# Reading an Antibody Interface One Mutation at a Time

The target is a DUF4145 domain-containing protein from an unclassified member of Candidatus Peregrinibacteria; the sequence here may be one domain of it. Everything said below about structure or binding comes from computed predictions, and none of it has been measured.

Target sequence: MRKRILLHWEHVDLLKDPVRKVLEADKVLDQALAARGYKGSLGEKLQKAGPRFSDLDAVWRAHKLRNRIAHEPGADISASQSAAAVAAFHRAVSDLL

The binder is an antibody Fv, a pair of variable domains called VH and VL. Residues are numbered sequentially along each chain as shown, not by an antibody numbering scheme.

Starting design, VH then VL: VH: QVQLQQSGAELVRPGTSVKISCKASGYTSTSYSIGWVKQRPGHGLEWIGDIYFSDGETNYNEKFKGKATLTADTSSSTAYMQLSSLTSEDSAVYFCATGRPNPKYWGQGTTLTVSS VL: DIQMTQSSSSFSVSLGDRTTITCKASEDIESELAWFQQKPGNAPRLLISGASNLQTGVPSRFSGSGSGKDYTLSITSLQTEDVATYYCQQSYGEVYTFGGGTKLEIK

Folding the sequences together gives this model.
């Protein structure tokens, strides 16, 4: 479980496309939450897992960017927006391990 | 515990501007945002926008772009909303609110009356 | 922006009865929906987040359900203190939006 999550995160680090990095990082966070026994959509899991995160506001800010990407195919985001969201997801994954 | 205290009621003339404040206390971190809500009888609750204290980034409801300007002063933990070119349609109660994923903590409201 | 529609603007219910309030989103919001209660002169009170997560201090007679675009707030065994206006709100988008509100009255 922990090993699979860390390996999946290594794949995120190899991605170059800003949109793909955010979407893949989001999937790793969802996987880590599921491994902790949280159920439902990612938003539902985040709601319940909130106390576990060291920077809850950053996680939700990143999640909102992911929602925009999922909602608007072809959405354009900056490299800095992507990097901030990925960093927030990485910290959140680390808080769960 | 998180608390939001808003500035007092305002009575202003059309065509002027007003600035409403919202002071936050009880946060243990500076990583938070303050949102703003308009309420008029017959129009329900309208989300105006929000501002993140950490970097000053704003998100506006398209309806309020050009009407509202959101700013924040991190040293005083105070968010501000300026409303410009006031008309009678701007007369409302304005709330600030904070919390994730949904605004759990609300200010007491600021009544704005735009009257000639 | 994501539009939120509450089909009923008001209705009357007898004490002790069950009632439901519905909310429809203009697009899939993945259960990122809240319900608020507001009484005259007060700020809105958060009742439910994530479509179904009851907030601390909210009576268990309140419950939420739904997914995708369609959501429901249920109140069982209605009490006099439940007289209020109820708003749904989506938190899926970067800009939040509210439904138009549903005013609940006692017969």
């Amino acid at each position: 479980m922990r090993k699979r999550i860390l390996l999946h995160w290594e794949h995120v680090d190899l991605l170059k496309d800003p949109v793909r990095k955010v979407l893949e990082a989001d999937k790793v966070l969802d996987q880590a939450l599921a491994a902790r026994g949280y159920k439902g959509s990612l938003g539902e899991k985040l709601q319940k897992a909130g106390p576990r995160f060291s920077d809850l506001d950053a996680v939700w800010r990143a999640h909102k960017l992911r929602n925009r990407i999922a909602h608007e195919p072809g959405a354009d985001i900056s490299a800095s927006q992507s990097a901030a969201a990925v960093a927030a997801f990485h910290r959140a994954v680390s808080d769960l391990l | 515990q998180v608390q939001l205290q808003q500035s007092g009621a305002e009575l202003v003339r059309p065509g002027t501007s007003v600035k409403i404040s919202c002071k936050a206390s009880g946060y243990t971190s500076t990583s938070y945002s303050i949102g703003w809500v308009k309420q008029r009888p017959g129009h329900g609750l309208e989300w105006i926008g929000d501002i993140y204290f950490s970097d000053g980034e704003t998100n506006y409801n398209e309806k309020f772009k050009g009407k509202a300007t959101l700013t924040a002063d991190t040293s005083s933990s105070t968010a501000y909303m300026q409303l410009s070119s006031l008309t009678s349609e701007d007369s409302a109660v304005y709330f600030c609110a904070t919390g994730r994923p949904n605004p759990k903590y609300w200010g007491q409201g600021t009544t704005l009356t735009v009257s000639s | 922006d994501i539009q939120m529609t509450q089909s009923s603007s008001s209705f009357s219910v007898s004490l002790g009865d069950r009632t439901t309030i519905t909310c429809k989103a203009s697009e899939d919001i993945e259960s990122e929906l809240a319900w608020f209660q507001q009484k005259p002169g007060n700020a809105p009170r958060l009742l439910i987040s994530g479509a179904s997560n009851l907030q601390t201090g909210v009576p268990s007679r309140f419950s939420g359900s739904g997914s995708g675009k369609d959501y429901t707030l249920s109140i069982t065994s209605l009490q006099t203190e439940d007289v209020a206006t109820y708003y749904c709100q989506q938190s899926y988008g970067e800009v939040y939006t509210f439904g138009g509100g549903t005013k609940l009255e006692i017969k």

The starting design sits on a mostly helical face of the target. That face is rich in positive charge, with K48, R61, K64, R66 and R68, and it also carries H63 and H71. A few acids, E44, D55 and D57, break up the pattern.

VH covers one side. In CDR-H2, Y52 packs against target D57 and R61, while D55 and E57 both form salt bridges with target R61. In CDR-H3, R100 pairs with target D57 but also lies near the like charge of target K64, and P101 rests on target Q47 and W60. S31 in CDR-H1 hydrogen-bonds to target D55.

VL covers the other side. In CDR-L1, E27 reaches target H71, E30 forms a salt bridge with target R66, and E32 hydrogen-bonds to target H63 and N67. In CDR-L3, Y92 packs on target N67 and H71, E94 pairs with target R68, and Y96 lies against target K64.

Each mutant below is compared with the baseline, meaning the best design so far. Try to answer each question before reading on.

## VH Y to I at position 32 and P to L at position 103

What happens when CDR-H1 swaps an aromatic residue for an aliphatic one, and CDR-H3 swaps proline for leucine?

Prediction: the mutant comes out ahead, and it becomes the new baseline. The mutated residues do little directly. Y32 only grazes target D57, and so does I32; position 103 has no steady contact with the target either way. The changes are in their neighbours: VH S29 now hydrogen-bonds to target D57, VH S31 packs on it, and VL S31 hydrogen-bonds to target E44. VH E57 loses its packing on target R61. The two mutations may act by resettling the loops, but nothing here separates their contributions.

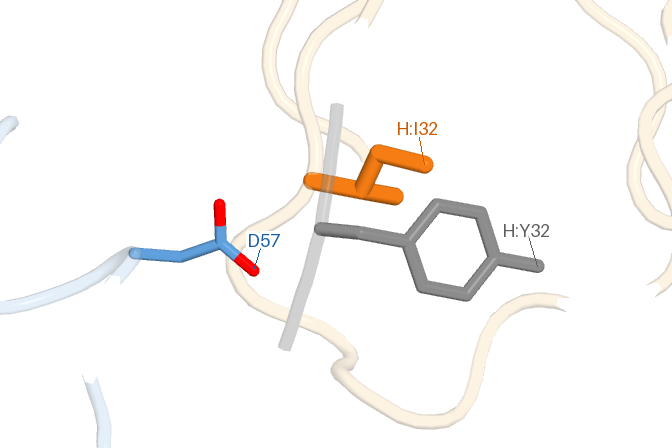
VH Y to I at position 32, with the old side chain in gray, the new one in orange and target residue D57 in blue. In every panel, a dashed line is a polar contact in that particular model; the discussion ignores those that don't recur across predictions.

## VH D to I at position 55

Can a greasy, branched side chain replace an acid in CDR-H2?

Prediction: this mutant comes out far behind, so the baseline stays. In the baseline, D55 forms a salt bridge with target R61. With I55, the model finds no placement it can trust, so there are no new contacts to read. The likely reason is charge: isoleucine has none to offer an arginine.

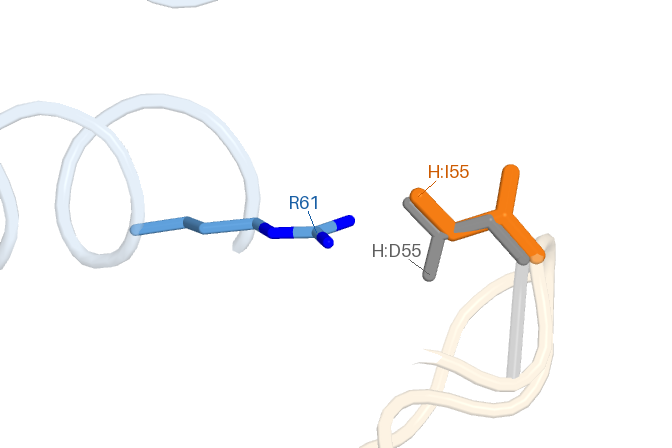
VH D to I at position 55, laid onto the earlier design's pose, with target residue R61.

## VH D to Q at position 55 and VL E to H at position 27

Does a polar but neutral side chain do better at VH position 55, when CDR-L1 also trades an acid for histidine?

Prediction: the pair comes out behind, and the baseline is kept. Q55 hardly reaches target R61, and the salt bridge is gone. On VL, H27 still packs on target H71 but loses the hydrogen bond that E27 makes there. VH S29 and S31 also let go of target D57, and VH S54 loses its hydrogen bond to target R61, while VH Y52 gains packing on D57. Glutamine's lack of charge probably contributes, though the two mutations can't be told apart.

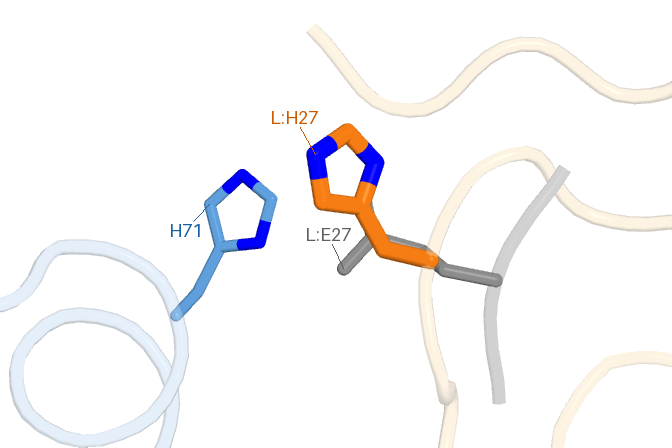
VL E to H at position 27, with target residue H71.

## VL S to P at position 91

What does a proline do in CDR-L3?

Prediction: it comes out behind, and the baseline doesn't change. On paper there is something to like. S91 has only slight contact with target K64, whereas P91 makes a hydrogen bond to it through its backbone, and VH N102 gains one to target Q47. Against that, VL S31 loses its hydrogen bond to target E44, and VL E94 no longer packs on target R68. These contacts point both ways and don't settle why the mutant falls short.

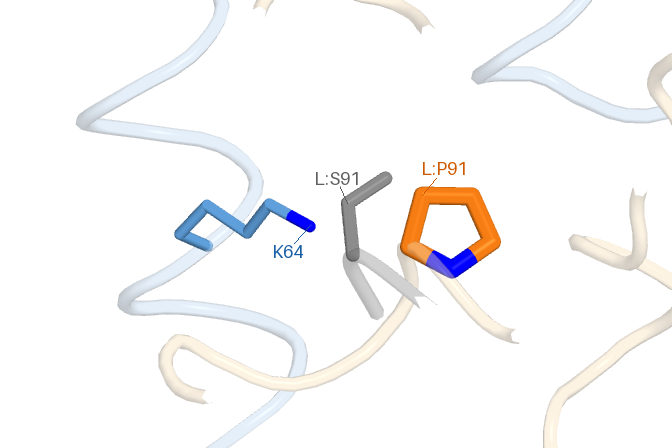
VL S to P at position 91, with target residue K64.

## VH Y to E at position 52

Target R61 is positively charged. Does it welcome another acid from CDR-H2?

Prediction: the mutant comes out behind, leaving the baseline in place. E52 does what charge suggests, adding a salt bridge to target R61 while still packing on it. Yet VH S31 loses its packing on target D57, and VH R100 now lies near the like charge of R61. Since VH D55 and E57 already pair with that arginine, a third acid may add little to make up for the lost tyrosine ring.

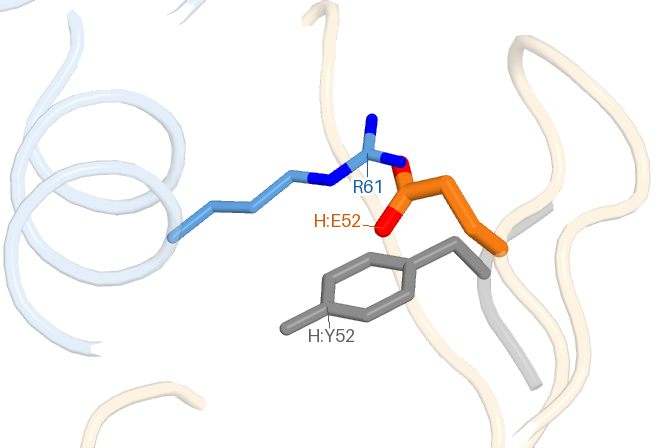
VH Y to E at position 52, with target residue R61.

## VH S to R at position 29 and VL Y to N at position 92

What if CDR-H1 gains a long, charged side chain while CDR-L3 gives up an aromatic one?

Prediction: far behind is where this pair comes out, and the baseline remains. VH S29 hydrogen-bonds to target D57 and packs on it; R29 has no steady contact, despite carrying the opposite charge. VL Y92 packs on target N67 and bonds to it through its backbone, while N92 hydrogen-bonds to target H71 instead. VH D50 gains a salt bridge with target K64, but VL Y96 loses its packing there, and VL E94 comes close to the like charge of target E72. Arginine's bulk may not suit the spot serine fills, but this mutant alone can't show which mutation costs more.

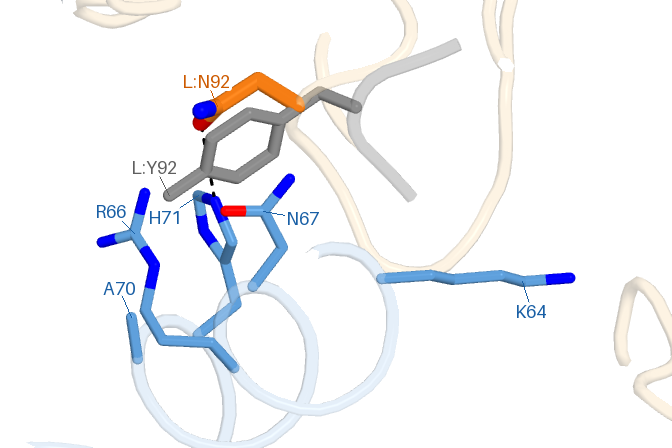
VL Y to N at position 92, with target residues K64, R66, N67, A70 and H71.

## VH D to L at position 55

Is leucine, with its different branching, easier to accept here than isoleucine?

Prediction: no, it also comes out far behind, and the baseline holds. The salt bridge from D55 to target R61 has no replacement, and once again the model gives no reliable pose. Two differently shaped hydrophobic side chains fare equally badly, which suggests that the missing charge matters more than the shape.

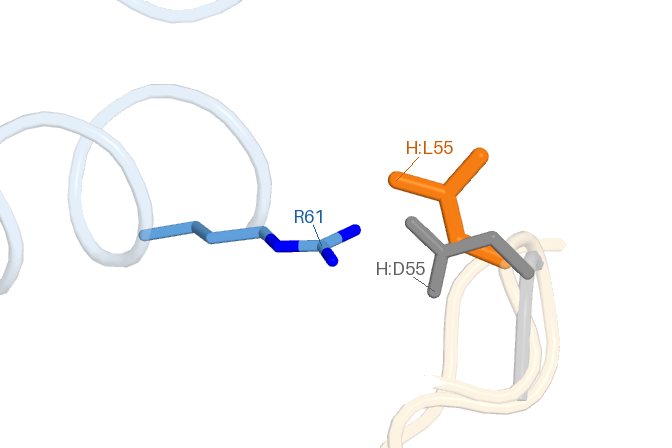
VH D to L at position 55, laid onto the earlier design's pose, with target residue R61.

## VL Y to Q at position 96

How much does the tyrosine ring at the end of CDR-L3 matter?

Prediction: the mutant comes out level with the baseline, which is not replaced. Y96 packs on target K64, and Q96 scarcely meets it. Losing that contact costs nothing visible, so the ring's packing on a lysine is probably worth little here.

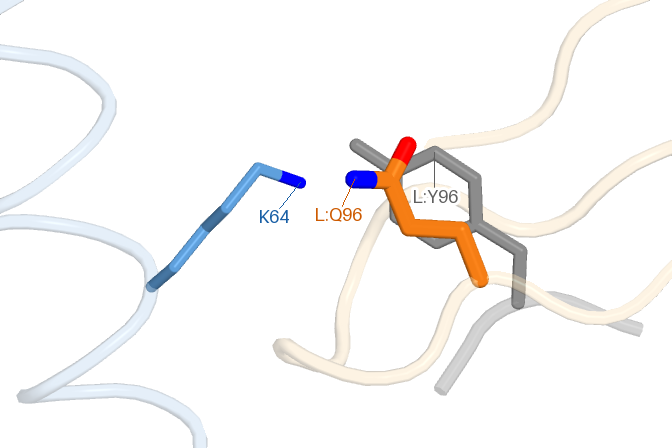
VL Y to Q at position 96, with target residue K64.

## VH S to A at position 54

Can a single hydroxyl group in CDR-H2 make a difference?

Prediction: it seems so, because the mutant comes out behind and the baseline carries on. S54 hydrogen-bonds to target R61; A54 can't, and has no steady contact. Around it, VH S29 and S31 lose their contacts with target D57, and VL S31 loses its hydrogen bond to target E44. VH S33, through its backbone, and VH Y52 pick up new contacts with D57. The lost polar group is the simplest explanation.

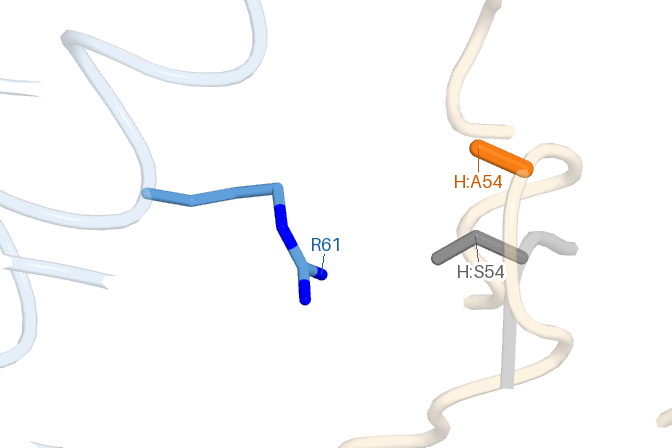
VH S to A at position 54, with target residue R61.

## VL Y to N at position 92

This mutation has already appeared with a partner. How does it do alone?

Prediction: it comes out behind, though not by the large margin of the pair, and the baseline stands. N92 again trades packing and a backbone hydrogen bond at target N67 for hydrogen bonds to target H71. VL Y96 again loses target K64, and VH D50 again gains a salt bridge there. Asparagine is smaller and has no ring, which may be why new hydrogen bonds don't make up the difference. The comparison also hints that R29 on VH adds to the pair's larger loss.

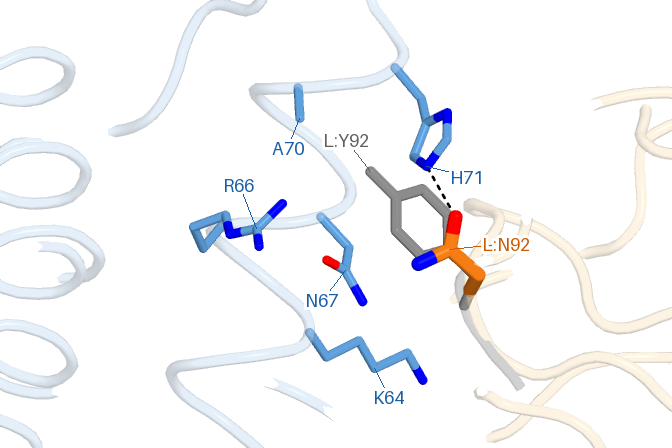
VL Y to N at position 92, with target residues K64, R66, N67, A70 and H71.

## VH E to R at position 57

What if the charge in CDR-H2 is reversed?

Prediction: the mutant comes out behind, and the baseline is unchanged. E57 forms a salt bridge with target R61. R57 still packs on that residue, but now two positive charges sit close together. VH S29 loses its hydrogen bond to target D57, VH S54 its bond to R61, and VL S31 its bond to target E44. Repulsion between like charges is a sound guess at the cause.

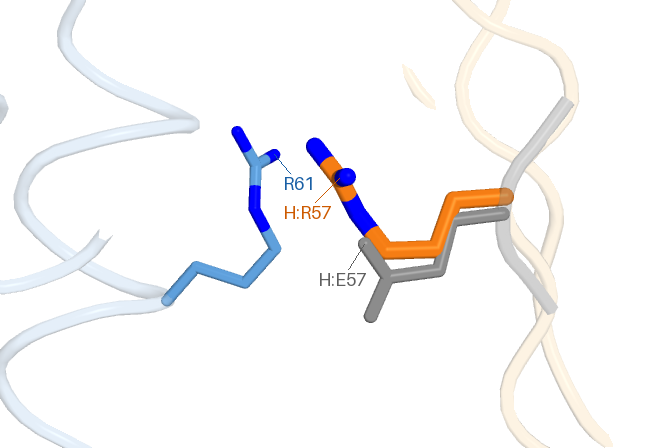
VH E to R at position 57, with the old binder laid onto the new pose and target residue R61.

## VH Y to F at position 52 and VL E to D at position 94

Here are two gentle changes: one removes a hydroxyl, the other shortens an acid. Are they harmless?

Prediction: together they come out behind, so the baseline survives. F52 packs on target R61 and adds target D57. D94 keeps the salt bridge with target R68 but loses the packing E94 has there, as its shorter side chain might lead us to expect. VL S31 loses its contacts with target E44, although VL N53 gains a hydrogen bond to it. VH S54 replaces S29 as a hydrogen-bonding partner of D57. The loss can't be assigned to either mutation.

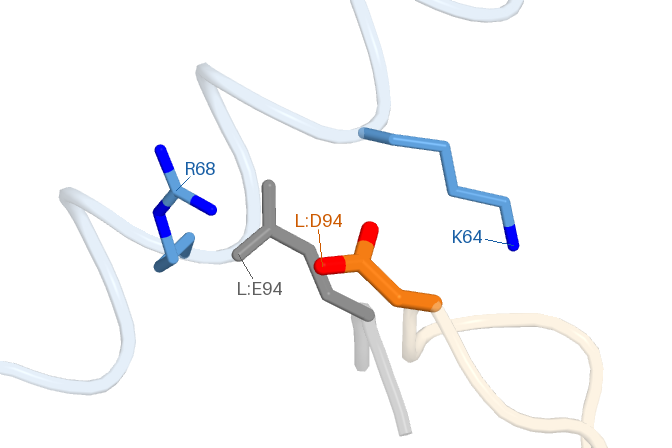
VL E to D at position 94, with target residues K64 and R68.

## VH Y to R at position 52

An acid at this position has been tried. What about a base?

Prediction: it comes out behind as well, and the baseline keeps its place. R52 still packs on target R61, but it brings a like charge close. The hydrogen bonds from VH S29 to target D57, VH S54 to R61 and VL S31 to target E44 all disappear. Repulsion at R61 probably contributes.

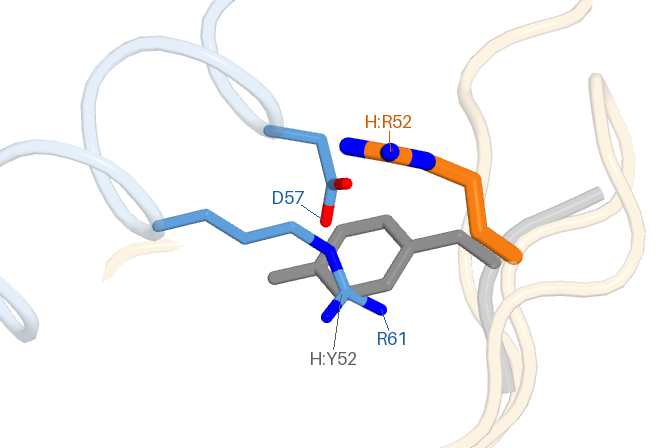
VH Y to R at position 52, with the old binder laid onto the new pose and target residues D57 and R61.

## VH R to Q at position 100

R100 in CDR-H3 is long and positively charged. What if it becomes neutral?

Prediction: the mutant comes out ahead and is the new baseline. This is not obvious from the contacts, because R100 gives up a salt bridge with target D57 and packing on D57 and W60. In return, Q100 hydrogen-bonds to target K64, VH D50 forms a salt bridge with K64, and VH N102 hydrogen-bonds to target Q47. Some packing is lost elsewhere, including that of VL Y96 on K64. One plausible reason is that removing a positive charge suits a neighbourhood that already holds K64 and R61.

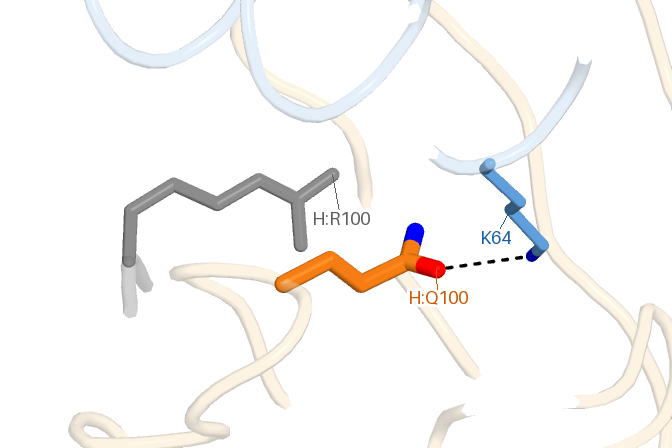
VH R to Q at position 100, with the old binder laid onto the new pose and target residue K64.

## VH S to A at position 31 and VL Y to D at position 92

Now CDR-H1 loses a hydroxyl, and CDR-L3 swaps its tyrosine for an acid. Does the new baseline tolerate both?

Prediction: the pair comes out behind, and the baseline goes forward as it was. A31 still packs on target D57 and A58 but loses the hydrogen bond to target D55, which VH S29 picks up. D92 hydrogen-bonds to target H71 and gives up packing on target N67. VL I2 and E27 both lose contacts with H71. The missing ring may matter, as it seems to with N92, but the pair doesn't isolate it.

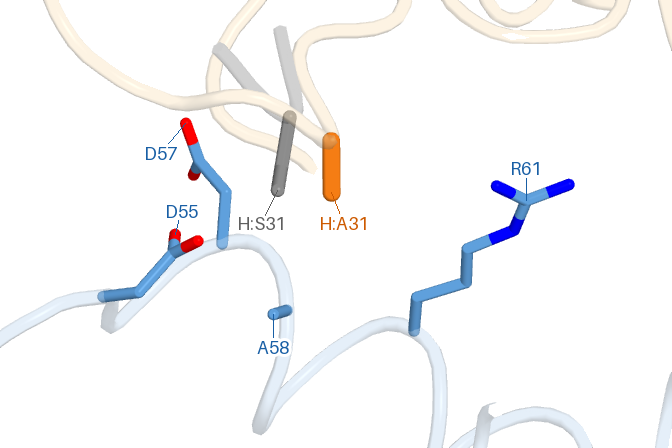
VH S to A at position 31, with target residues D55, D57, A58 and R61.

## VH N to S at position 102

Both side chains are polar, and serine is smaller. Is this a safe swap in CDR-H3?

Prediction: not at all; it comes out far behind, and the baseline stays. Oddly, S102 keeps the hydrogen bond to target Q47. What goes is the hydrogen bond from VH Q100 to target K64 and the packing of VL E32 on target H63, while VL N53 gains packing on target K48. These shifts seem too modest to explain so large a drop, and the cause remains open.

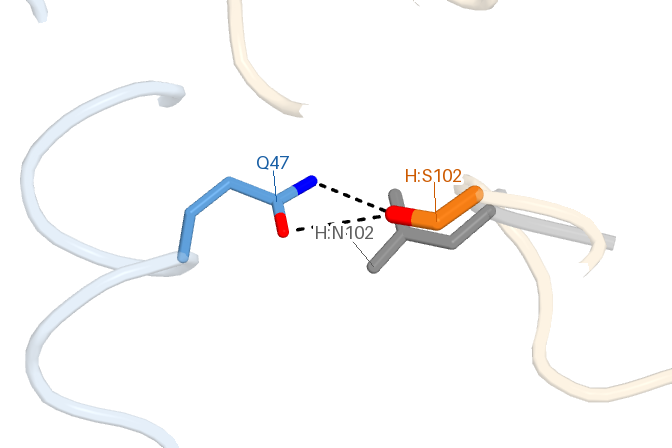
VH N to S at position 102, with target residue Q47.

## VH Y to W at position 52

If an aromatic ring is useful here, is a larger one better?

Prediction: the mutant comes out far behind, and the baseline is retained. W52 packs on target R61 just as Y52 does, and no other contact changes, so the contacts don't explain the result. Tryptophan's extra bulk is a possible cause, but only a guess.

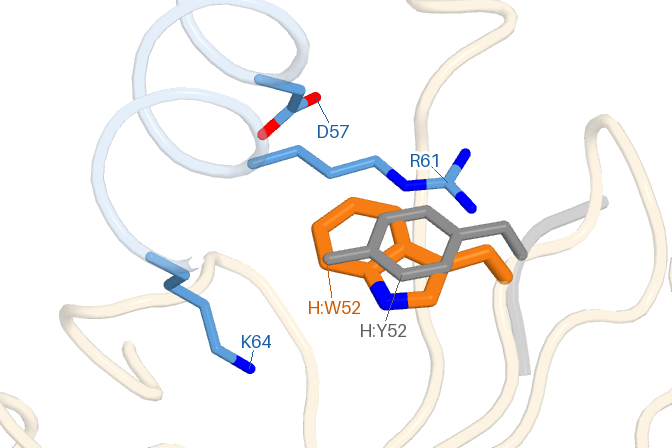
VH Y to W at position 52, with target residues D57, R61 and K64.

## VL Y to E at position 96

Glutamine at this position made no difference against an earlier baseline. What does a negative charge do?

Prediction: the mutant comes out ahead and becomes the baseline. Y96 has only slight contact with target K64, while E96 forms a salt bridge with it. VH Q100 now packs on target D57 and W60, and VH S29 hydrogen-bonds to target D55. The costs are the salt bridge from VH D50 to K64, the hydrogen bond from VH N102 to target Q47, and the packing of VL I2 on target H71. Opposite charges offer a natural explanation, and neutral Q96 fits it.

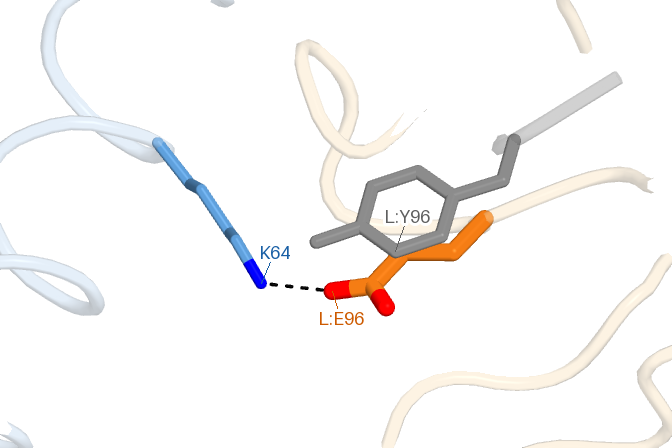
VL Y to E at position 96, with target residue K64.

## The best design

The last baseline is the best design overall, and it comes out far ahead of the starting design in the prediction. It carries I32, Q100 and L103 in VH, and E96 in VL.

Best design, VH then VL: VH: QVQLQQSGAELVRPGTSVKISCKASGYTSTSISIGWVKQRPGHGLEWIGDIYFSDGETNYNEKFKGKATLTADTSSSTAYMQLSSLTSEDSAVYFCATGQPNLKYWGQGTTLTVSS VL: DIQMTQSSSSFSVSLGDRTTITCKASEDIESELAWFQQKPGNAPRLLISGASNLQTGVPSRFSGSGSGKDYTLSITSLQTEDVATYYCQQSYGEVETFGGGTKLEIK

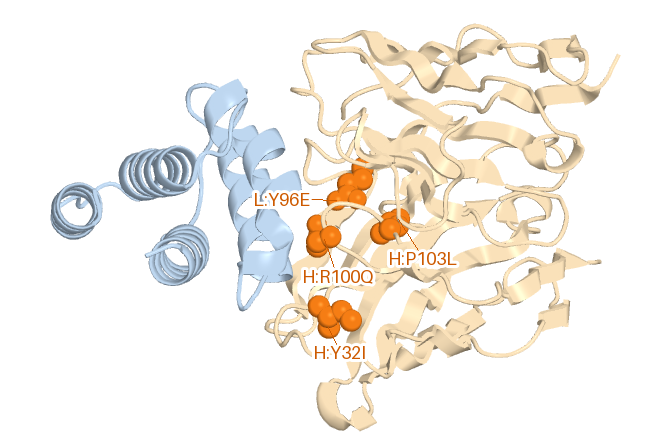
The whole final complex, with the target in pale blue, the binder in pale orange, and the side chains that differ from the start as orange spheres.

## What this target wants from a binder

The predictions favor negative charge aimed at the target's basic residues, placed with care. VH position 55 is the clearest case. It wants an acid facing target R61: isoleucine and leucine come out far behind, and glutamine comes out behind in a pair. VH position 57 also favors an acid over arginine. VL position 96 favors glutamate, which meets target K64, whereas glutamine merely matches tyrosine.

An extra salt bridge is no guarantee, however. At VH position 52, glutamate gains one and still comes out behind. Tyrosine is the best choice tried there: arginine also falls behind, tryptophan falls far behind, and phenylalanine does so only alongside another mutation. VL position 92 likewise favors tyrosine over asparagine, and aspartate, tested in a pair, points the same way.

Small polar residues count too. VH S54 is favored over alanine, and VH N102 strongly over serine, for reasons the contacts leave unclear. VH S29 and S31 touch the target's acidic patch at D55 and D57, and are best kept, though each was changed only in a pair. VL S91 is preferred to proline. VL E94 pairs with target R68, but its advantage over aspartate isn't isolated.

VL E30 and E32 and VH P101 also make contacts in the best design. They are never mutated here, so their importance is expected rather than tested.

What should a designer avoid? The predictions speak against hydrophobic side chains at VH position 55 and added positive charge facing target R61. At VH position 100, near target K64, neutral glutamine is favored over arginine. The broader lesson is to judge a mutation by the whole interface, since one new contact can arrive while several others slip away.